Researcher: The target is shikimate kinase from an unclassified Helicobacter, with the sequence: MKNIVLIGFMGSGKTTIGAHLAKYTGSYLIDTDMLIATQNSQSIKSIFENYGEEYFRKLEAHFIEWAQKSIQNAIIATGGGMPIYNQVKNMGKVFYLKIDFEAIQKRLTQAELASRPLFSNVQKTYELYKCRQDLYAQSADIVIEANQPIDKIVLEILKHTL

The starting nanobody, numbered sequentially along its chain, is: EVQLVESGGGLVQPGGSLRLSCAASGFPISLYEMAWFRQAPGKEREGVSGISAGGSSTYYADSVKGRFTISSDNAKNTVYLQMNSLRPEDTAVYYCARDNFFVDSDGGISSLYYWGKGTLVTVSS

Structure prediction before any mutation:
């Protein structure tokens, strides 16, 4: 069985939907950001701050190369940048969890809202969301509307995996 | 290797114009917010202008609105700052920057700029 690969912007439910999928299929969820952070004994934010974004993108590329060779029958929830900088189809069947920005905006924390760069964090997030929508669609085998109850999303994904 | 190389700085009289260029390599500028910052002697580095990832939105500090225009050329992987009606207070080192904006799966947000080397703009008679 091919791996089920979930892509999409933050707040699209990749990890939550992935956990439900793993339970229904008797499989295991791999959250790529969590795995990379654990293996490096620091948060993704700390990796960016200490080593830079290009270093983190190399860690993602290494995961994809390893997963292509070594992993089957898994649910893989990807970080939001992984499909932008890498070819995620190498890991399995790719599902894009498409969600409206309004749902993402509701998930932003008050601490994140308090930042005051040249642009607000909400506006930066919206511009990134717009920029990435087509890229996610191009990287996916199937687009899933994620503005639905979790059970409905899970059944729709399983329908495509037989 | 990621590089940002600014050019187009120099000495100009008040009321004059300059066009700064920022040639980027190692990444496509269309995937990132790109910005211009400046630092005058004895002052903190300040934001001047920005262009969003994908290029759909532009932003300007109040002090430069109507005088400066940011633009990008994705085919040349280059960001520009057209500076018109220059004033002595525009004298500064101008830096091109890429925003390494990241949102992790936990909703954490990081914004760290990758800086160019800067180009000096001097506005004086």
């Amino acid at each position: 069985m091919k791996n089920i690969v979930l892509i999409g912007f933050m707040g699209s439910g990749k990890t939550t939907i992935g956990a439900h999928l793993a339970k229904y299929t008797g499989s295991y969820l791999i959250d790529t950001d969590m795995l990379i952070a654990t293996q490096n004994s620091q948060s993704i934010k700390s990796i960016f701050e200490n080593y830079g974004e290009e270093y983190f993108r190399k860690l993602e590329a290494h995961f994809i190369e390893w997963a292509q060779k070594s992993i089957q029958n898994a649910i893989i929830a990807t970080g939001g940048g992984m499909p932008i900088y890498n070819q995620v189809k190498n890991m399995g069947k790719v599902f894009y969890l498409k969600i409206d920005f309004e749902a993402i905006q509701k998930r932003l924390t008050q601490a994140e809202l308090a930042s005051r760069p040249l642009f607000s964090n909400v506006q930066k997030t919206y511009e990134l969301y717009k920029c990435r929508q087509d890229l996610y669609a191009q990287s996916a085998d199937i687009v899933i509307e994620a503005n639905q109850p979790i059970d409905k999303i899970v059944l729709e994904i399983l329908k495509h995996t037989l | 290797e990621v590089q940002l190389v600014e050019s187009g700085g120099g000495l100009v009289q008040p009321g004059g114009s300059l066009r700064l260029s920022c040639a980027a390599s190692g990444f496509p500028i269309s995937l990132y917010e790109m910005a211009w910052f400046r630092q005058a002697p004895g002052k903190e580095r300040e934001g001047v202008s920005g262009i969003s990832a994908g290029g759909s939105s532009t932003y300007y500090a109040d002090s430069v609105k109507g005088r400066f225009t940011i633009s990008s050329d994705n085919a040349k992987n280059t960001v520009y700052l057209q500076m018109n009606s220059l004033r002595p207070e525009d004298t500064a080192v101008y830096y091109c920057a890429r925003d390494n904006f990241f949102v992790d799966s936990d909703g954490g947000i990081s914004s760290l700029y990758y800086w160019g080397k800067g180009t000096l703009v001097t506005v004086s008679s």

Modeller: Every structure and binding effect here, however believable, is computed rather than measured.

Researcher: The first step is A to F at position 53, in CDR2, where the alanine rests against target C131. What happens?

Modeller: Predicted binding is weaker, and no reliable binding arrangement emerges. The ring may be too large for that spot.

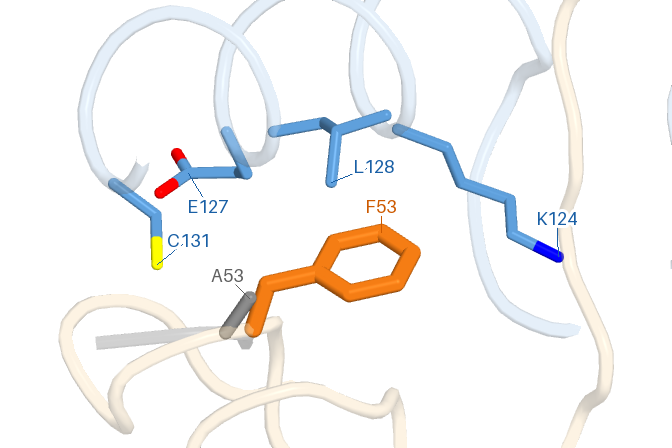
A to F at position 53 near target E127 and C131, with the old side chain gray, the new one orange and target residues blue. Dashes in these pictures mark polar contacts in a single prediction; only those that persist from model to model count as bonds in the text.

Researcher: What about L to K at position 112, in CDR3? The leucine lies against target F48 and E49.

Modeller: The modelled interface improves greatly, making this the parent for what follows. The lysine only grazes E49, while binder S110 gains a hydrogen bond to it. A positive charge probably suits this acidic neighbour, though so little direct contact hardly explains the gain.

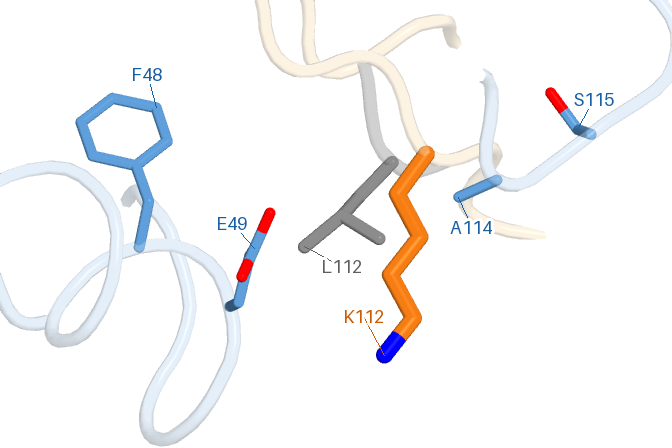
L to K at position 112, with target F48 and E49.

Researcher: Next is S to E at position 105, a CDR3 serine that just brushes target M10.

Modeller: Predicted binding is stronger, and the replacement is kept. The glutamate lies against target M10, hydrogen-bonds to the G11 backbone and forms a salt bridge with K14. Its reach and negative charge seem to suit this site.

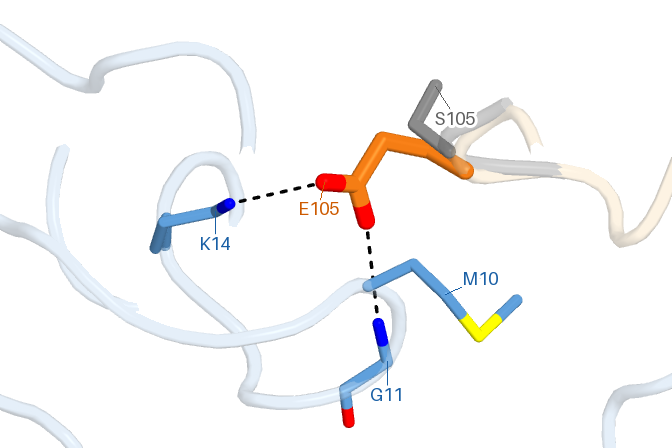
S to E at position 105, with target M10, G11 and K14.

Researcher: Take N to P at position 100 with F to Y at position 101, both in CDR3. The asparagine grazes target E53; the phenylalanine contacts K124 and T125.

Modeller: The pair underperforms badly in silico. The proline makes no lasting contact, while the tyrosine touches target K124 and L128 and hydrogen-bonds to T125 and the N121 backbone. Binder F102, S110 and K112 lose contacts with target K45 or E49, suggesting a shifted loop, but this step cannot separate the replacements.

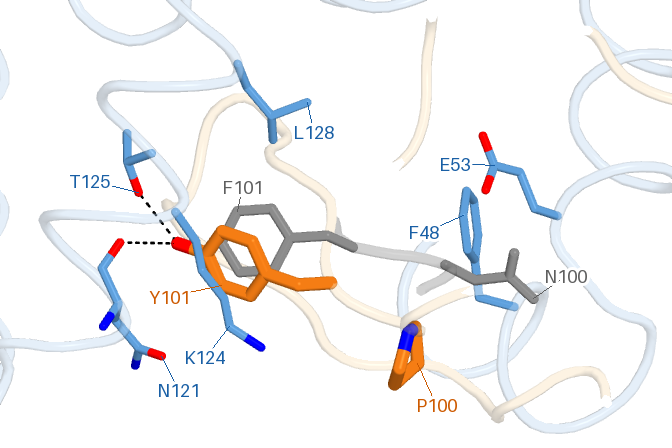
N to P at position 100 and F to Y at position 101, with target E53, N121, K124 and T125.

Researcher: And F to D at position 102 with I to P at position 109? In CDR3, the phenylalanine covers target I44, K45 and F48, and the isoleucine meets N121.

Modeller: The modelled interface deteriorates sharply. The aspartate trades that packing for a salt bridge with target R132. The proline still meets N121, but binder S110 lets go of target K45 and E49. Lost hydrophobic contact or a constrained backbone could be responsible.

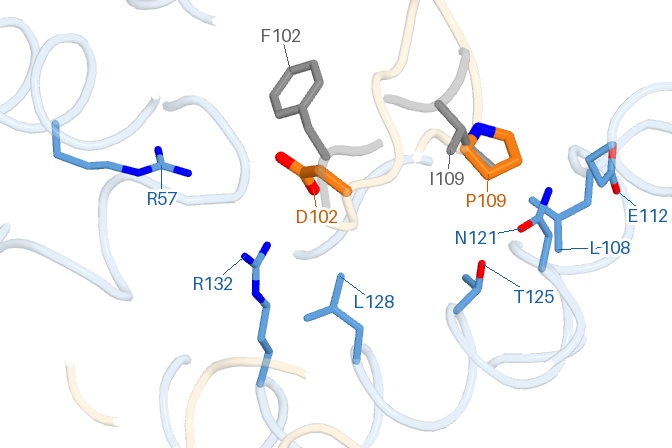
F to D at position 102 and I to P at position 109, with target N121 and R132.

Researcher: How does F to Y at position 102 fare, starting from the same contacts with target I44, K45 and F48?

Modeller: Predicted binding is essentially unchanged, so the parent stays. Tyrosine covers the same residues, and its hydroxyl apparently adds little.

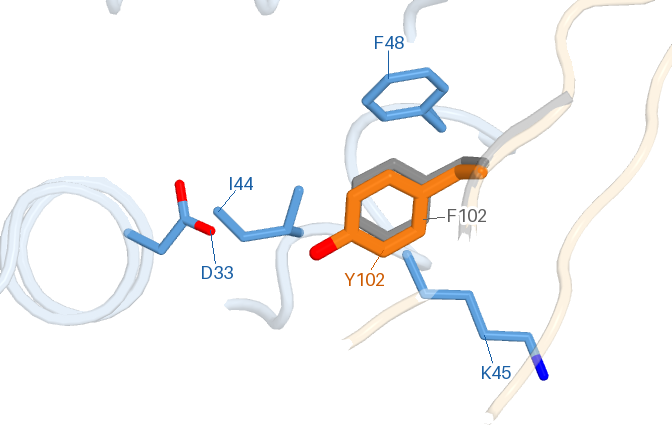
F to Y at position 102, with target I44, K45 and F48.

Researcher: What of F to Y at position 101 alone, where the ring meets target K124 and T125?

Modeller: It performs on a par with the parent in silico and is not kept. The tyrosine retains those contacts, reaches target L128 and hydrogen-bonds to T125, while binder I109 gains contacts with target L108, A111 and E112. Since tyrosine is tolerated, the earlier pair probably suffers from proline at 100, alone or in combination.

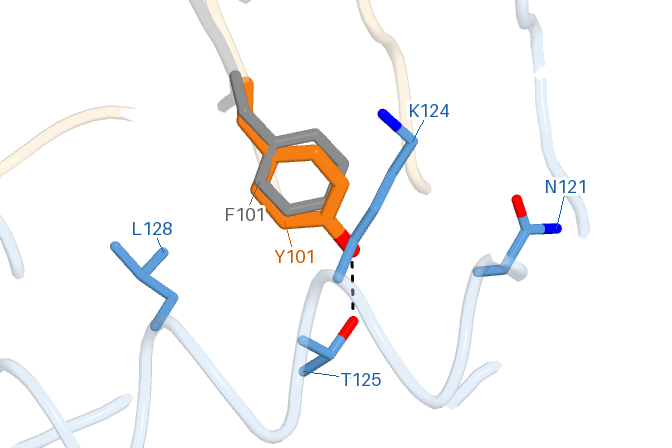
F to Y at position 101, with target K124, T125 and L128.

Researcher: Now S to T at position 110. This CDR3 serine touches target K45 and hydrogen-bonds to E49.

Modeller: The modelled interface holds level, and the parent remains. Threonine only skims both residues, and binder F102 loses target K45, so these contacts appear dispensable.

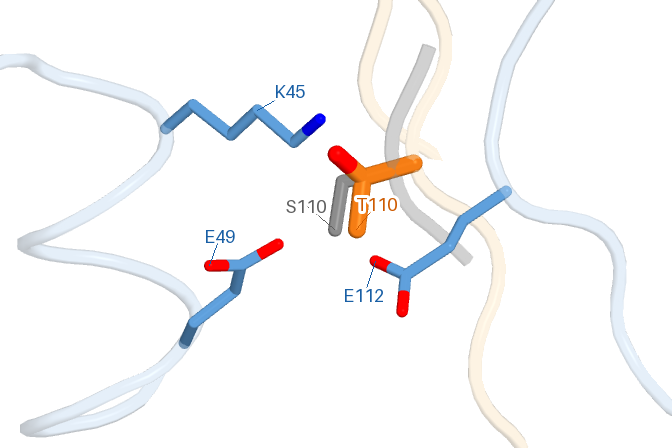
S to T at position 110, with target K45 and E49.

Researcher: Does I to L at position 109, beside target N121, matter?

Modeller: Predicted binding hardly moves, and serine aside from this position is not at issue; the parent stays. Leucine keeps target N121 and adds A111, so the side chain's branching seems unimportant.

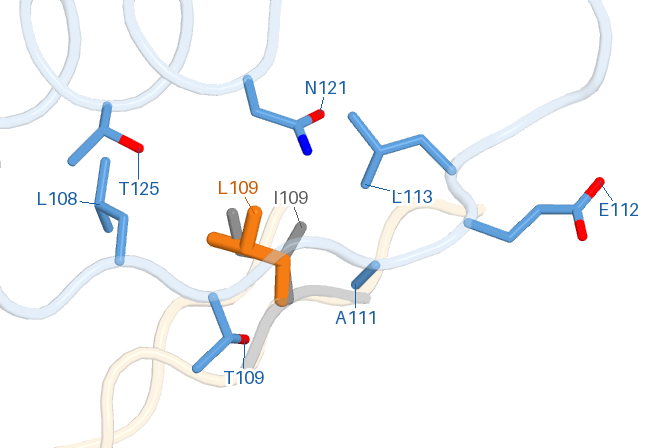
I to L at position 109, with target A111 and N121.

Researcher: And I to P at position 109 alone, replacing that same isoleucine against target N121?

Modeller: It underperforms by a wide margin in silico. Proline touches target L108, A111 and N121, and binder K112 settles against target E49, but binder S110 again loses K45 and E49. Proline restricts the backbone and lacks an amide hydrogen, which may distort the loop. It could account for the earlier paired loss, leaving the effect of aspartate at 102 unresolved.

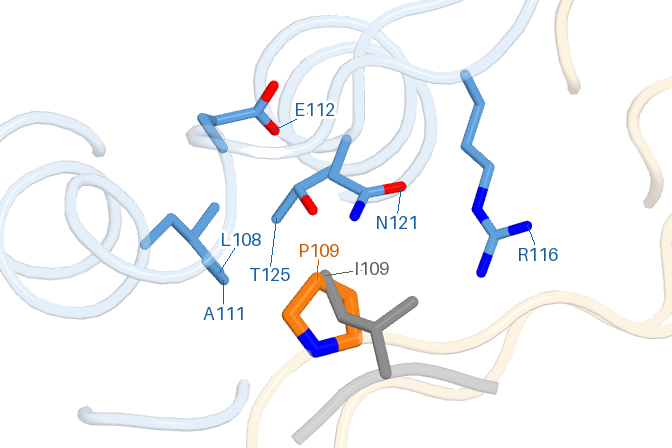
I to P at position 109, with target L108, A111 and N121.

Researcher: Consider A to F at position 35 with I to Q at position 109. The CDR1 alanine grazes target L118; the isoleucine contacts N121.

Modeller: Predicted binding is much weaker, with no dependable placement of the nanobody. A bulky ring at 35 might crowd the binder's own structure, but neither replacement can be singled out.

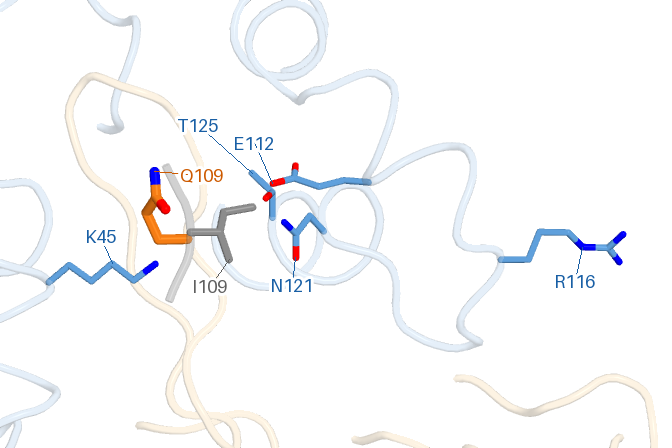
I to Q at position 109, with target E112 and N121.

Researcher: What about S to N at position 52 with F to E at position 101? The CDR2 serine hydrogen-bonds to target E127, and the phenylalanine lies on K124 and T125.

Modeller: The modelled interface deteriorates severely, and the complex is too uncertain to assign contacts. Disturbing the hydrogen bond, removing the ring, or both could explain it.

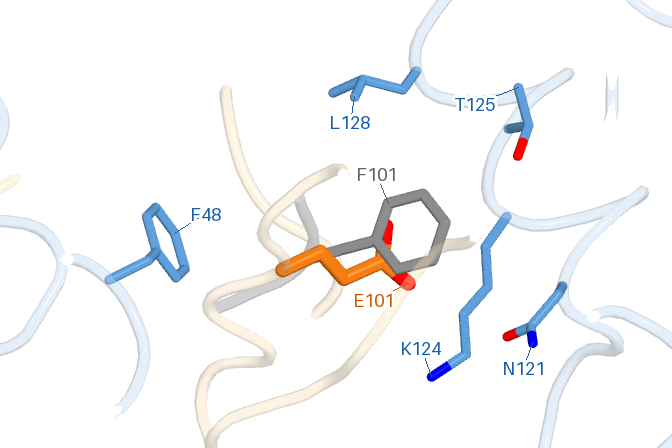
F to E at position 101, overlaid on the parent's pose, with target K124 and T125.

Researcher: Then S to W at position 52, again replacing the serine bonded to target E127?

Modeller: This one underperforms in silico. Tryptophan lies against target F119, K124 and E127 but lacks that hydrogen bond. Binder A53 loses target C131, and binder S56 loses its bonds to E127 and K130. The bulk probably pushes CDR2 off this helix.

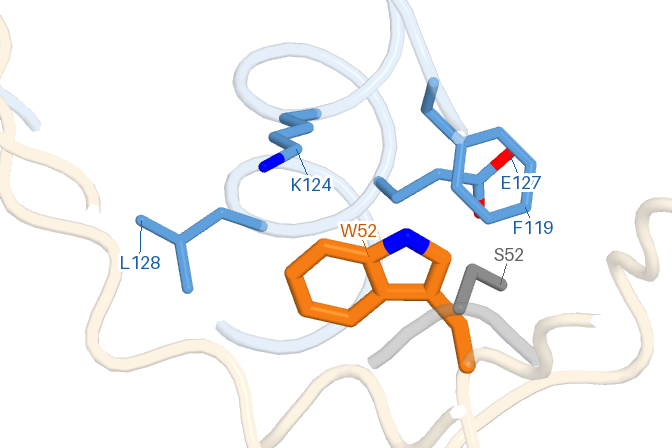
S to W at position 52, with target F119, K124 and E127.

Researcher: How about S to H at position 30, in CDR1, which is only lightly in contact with target C131?

Modeller: Predicted binding stays about the same, as does the parent. Histidine also just skims C131, suggesting a peripheral position.

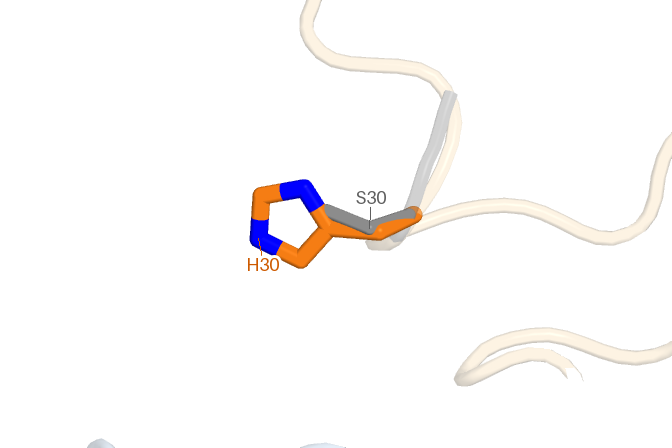
S to H at position 30, with no target residue near enough to draw.

Researcher: Take N to S at position 100 with I to N at position 109. The old asparagine grazes target E53, and the isoleucine meets N121.

Modeller: The pair outperforms the parent in silico and replaces it. Binder S100 hydrogen-bonds to target E53. Binder N109 touches target A111, bonds to the T109 backbone and pairs backbone to backbone with E112. Binder E44 gains a salt bridge with target R116, binder F101 reaches L113, and binder S110 moves from E49 to E112. Better polar pairing may explain the gain, but neither replacement can be credited alone.

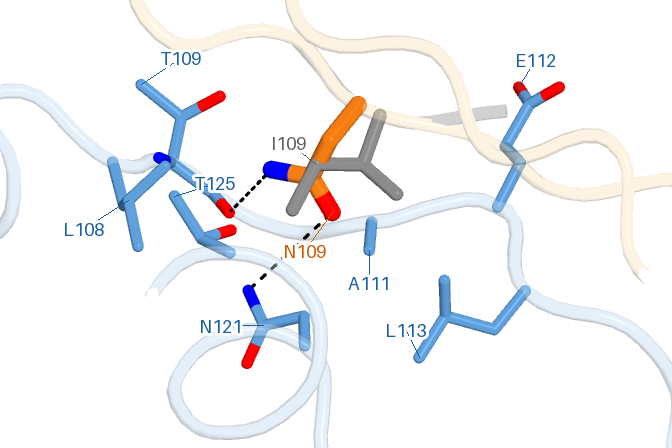
I to N at position 109, with target T109, A111 and E112.

Researcher: And G to T at position 50, a CDR2 glycine that brushes target L118 and F119?

Modeller: The modelled interface deteriorates. Threonine and binder S52 now contact target F119, but binder F37 loses L118, binder F101 loses L113, and binder N109 swaps its bond to T109 for one to N121. Glycine probably leaves room for this target loop to settle.

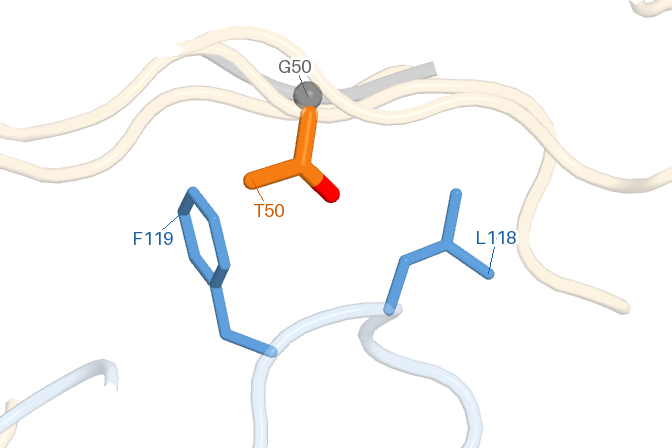
G to T at position 50, with target L118 and F119.

Researcher: Which design is best overall?

Modeller: The one with L to K at position 112, S to E at position 105, N to S at position 100 and I to N at position 109. Its predicted binding is far stronger than the start's, and its modelled interface is confident. Its sequence is: EVQLVESGGGLVQPGGSLRLSCAASGFPISLYEMAWFRQAPGKEREGVSGISAGGSSTYYADSVKGRFTISSDNAKNTVYLQMNSLRPEDTAVYYCARDSFFVDEDGGNSSKYYWGKGTLVTVSS

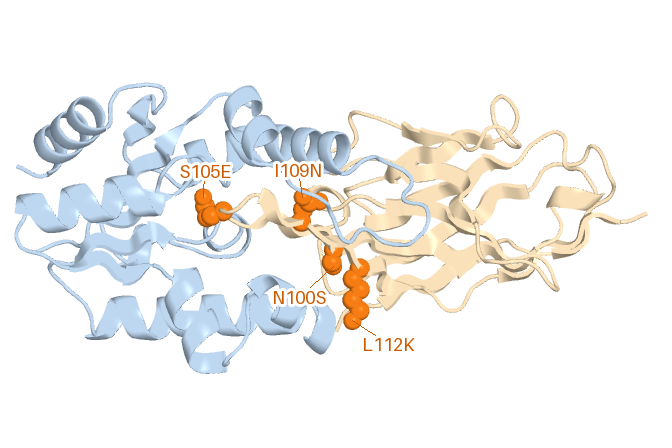
The final complex, with the target pale blue, the binder pale orange and the changed side chains as orange spheres.

Researcher: What does this target want from a binder?

Modeller: The predictions favor a CDR3 that matches nearby charges: lysine at 112 by target E49, and glutamate at 105 by target K14. They also favor, as a pair, serine at 100 and asparagine at 109, bonding to target E53 and the T109 backbone. Aromatic rings fit at 101, against target K124 and T125, and at 102, against I44 and F48, with phenylalanine and tyrosine comparable.

In CDR2, they favor small residues: glycine at 50, serine at 52 for target E127, and alanine at 53 for C131. Other contacts persist but are untested, including binder Y32 with target E53 and Y85, binder R98 with E53 and E54, and binder D99 with K124.

Avoid bulk at 50, 52 and 53, and proline at 109 and probably 100. Extra contacts alone do not ensure stronger predicted binding, particularly when neighbouring residues lose theirs.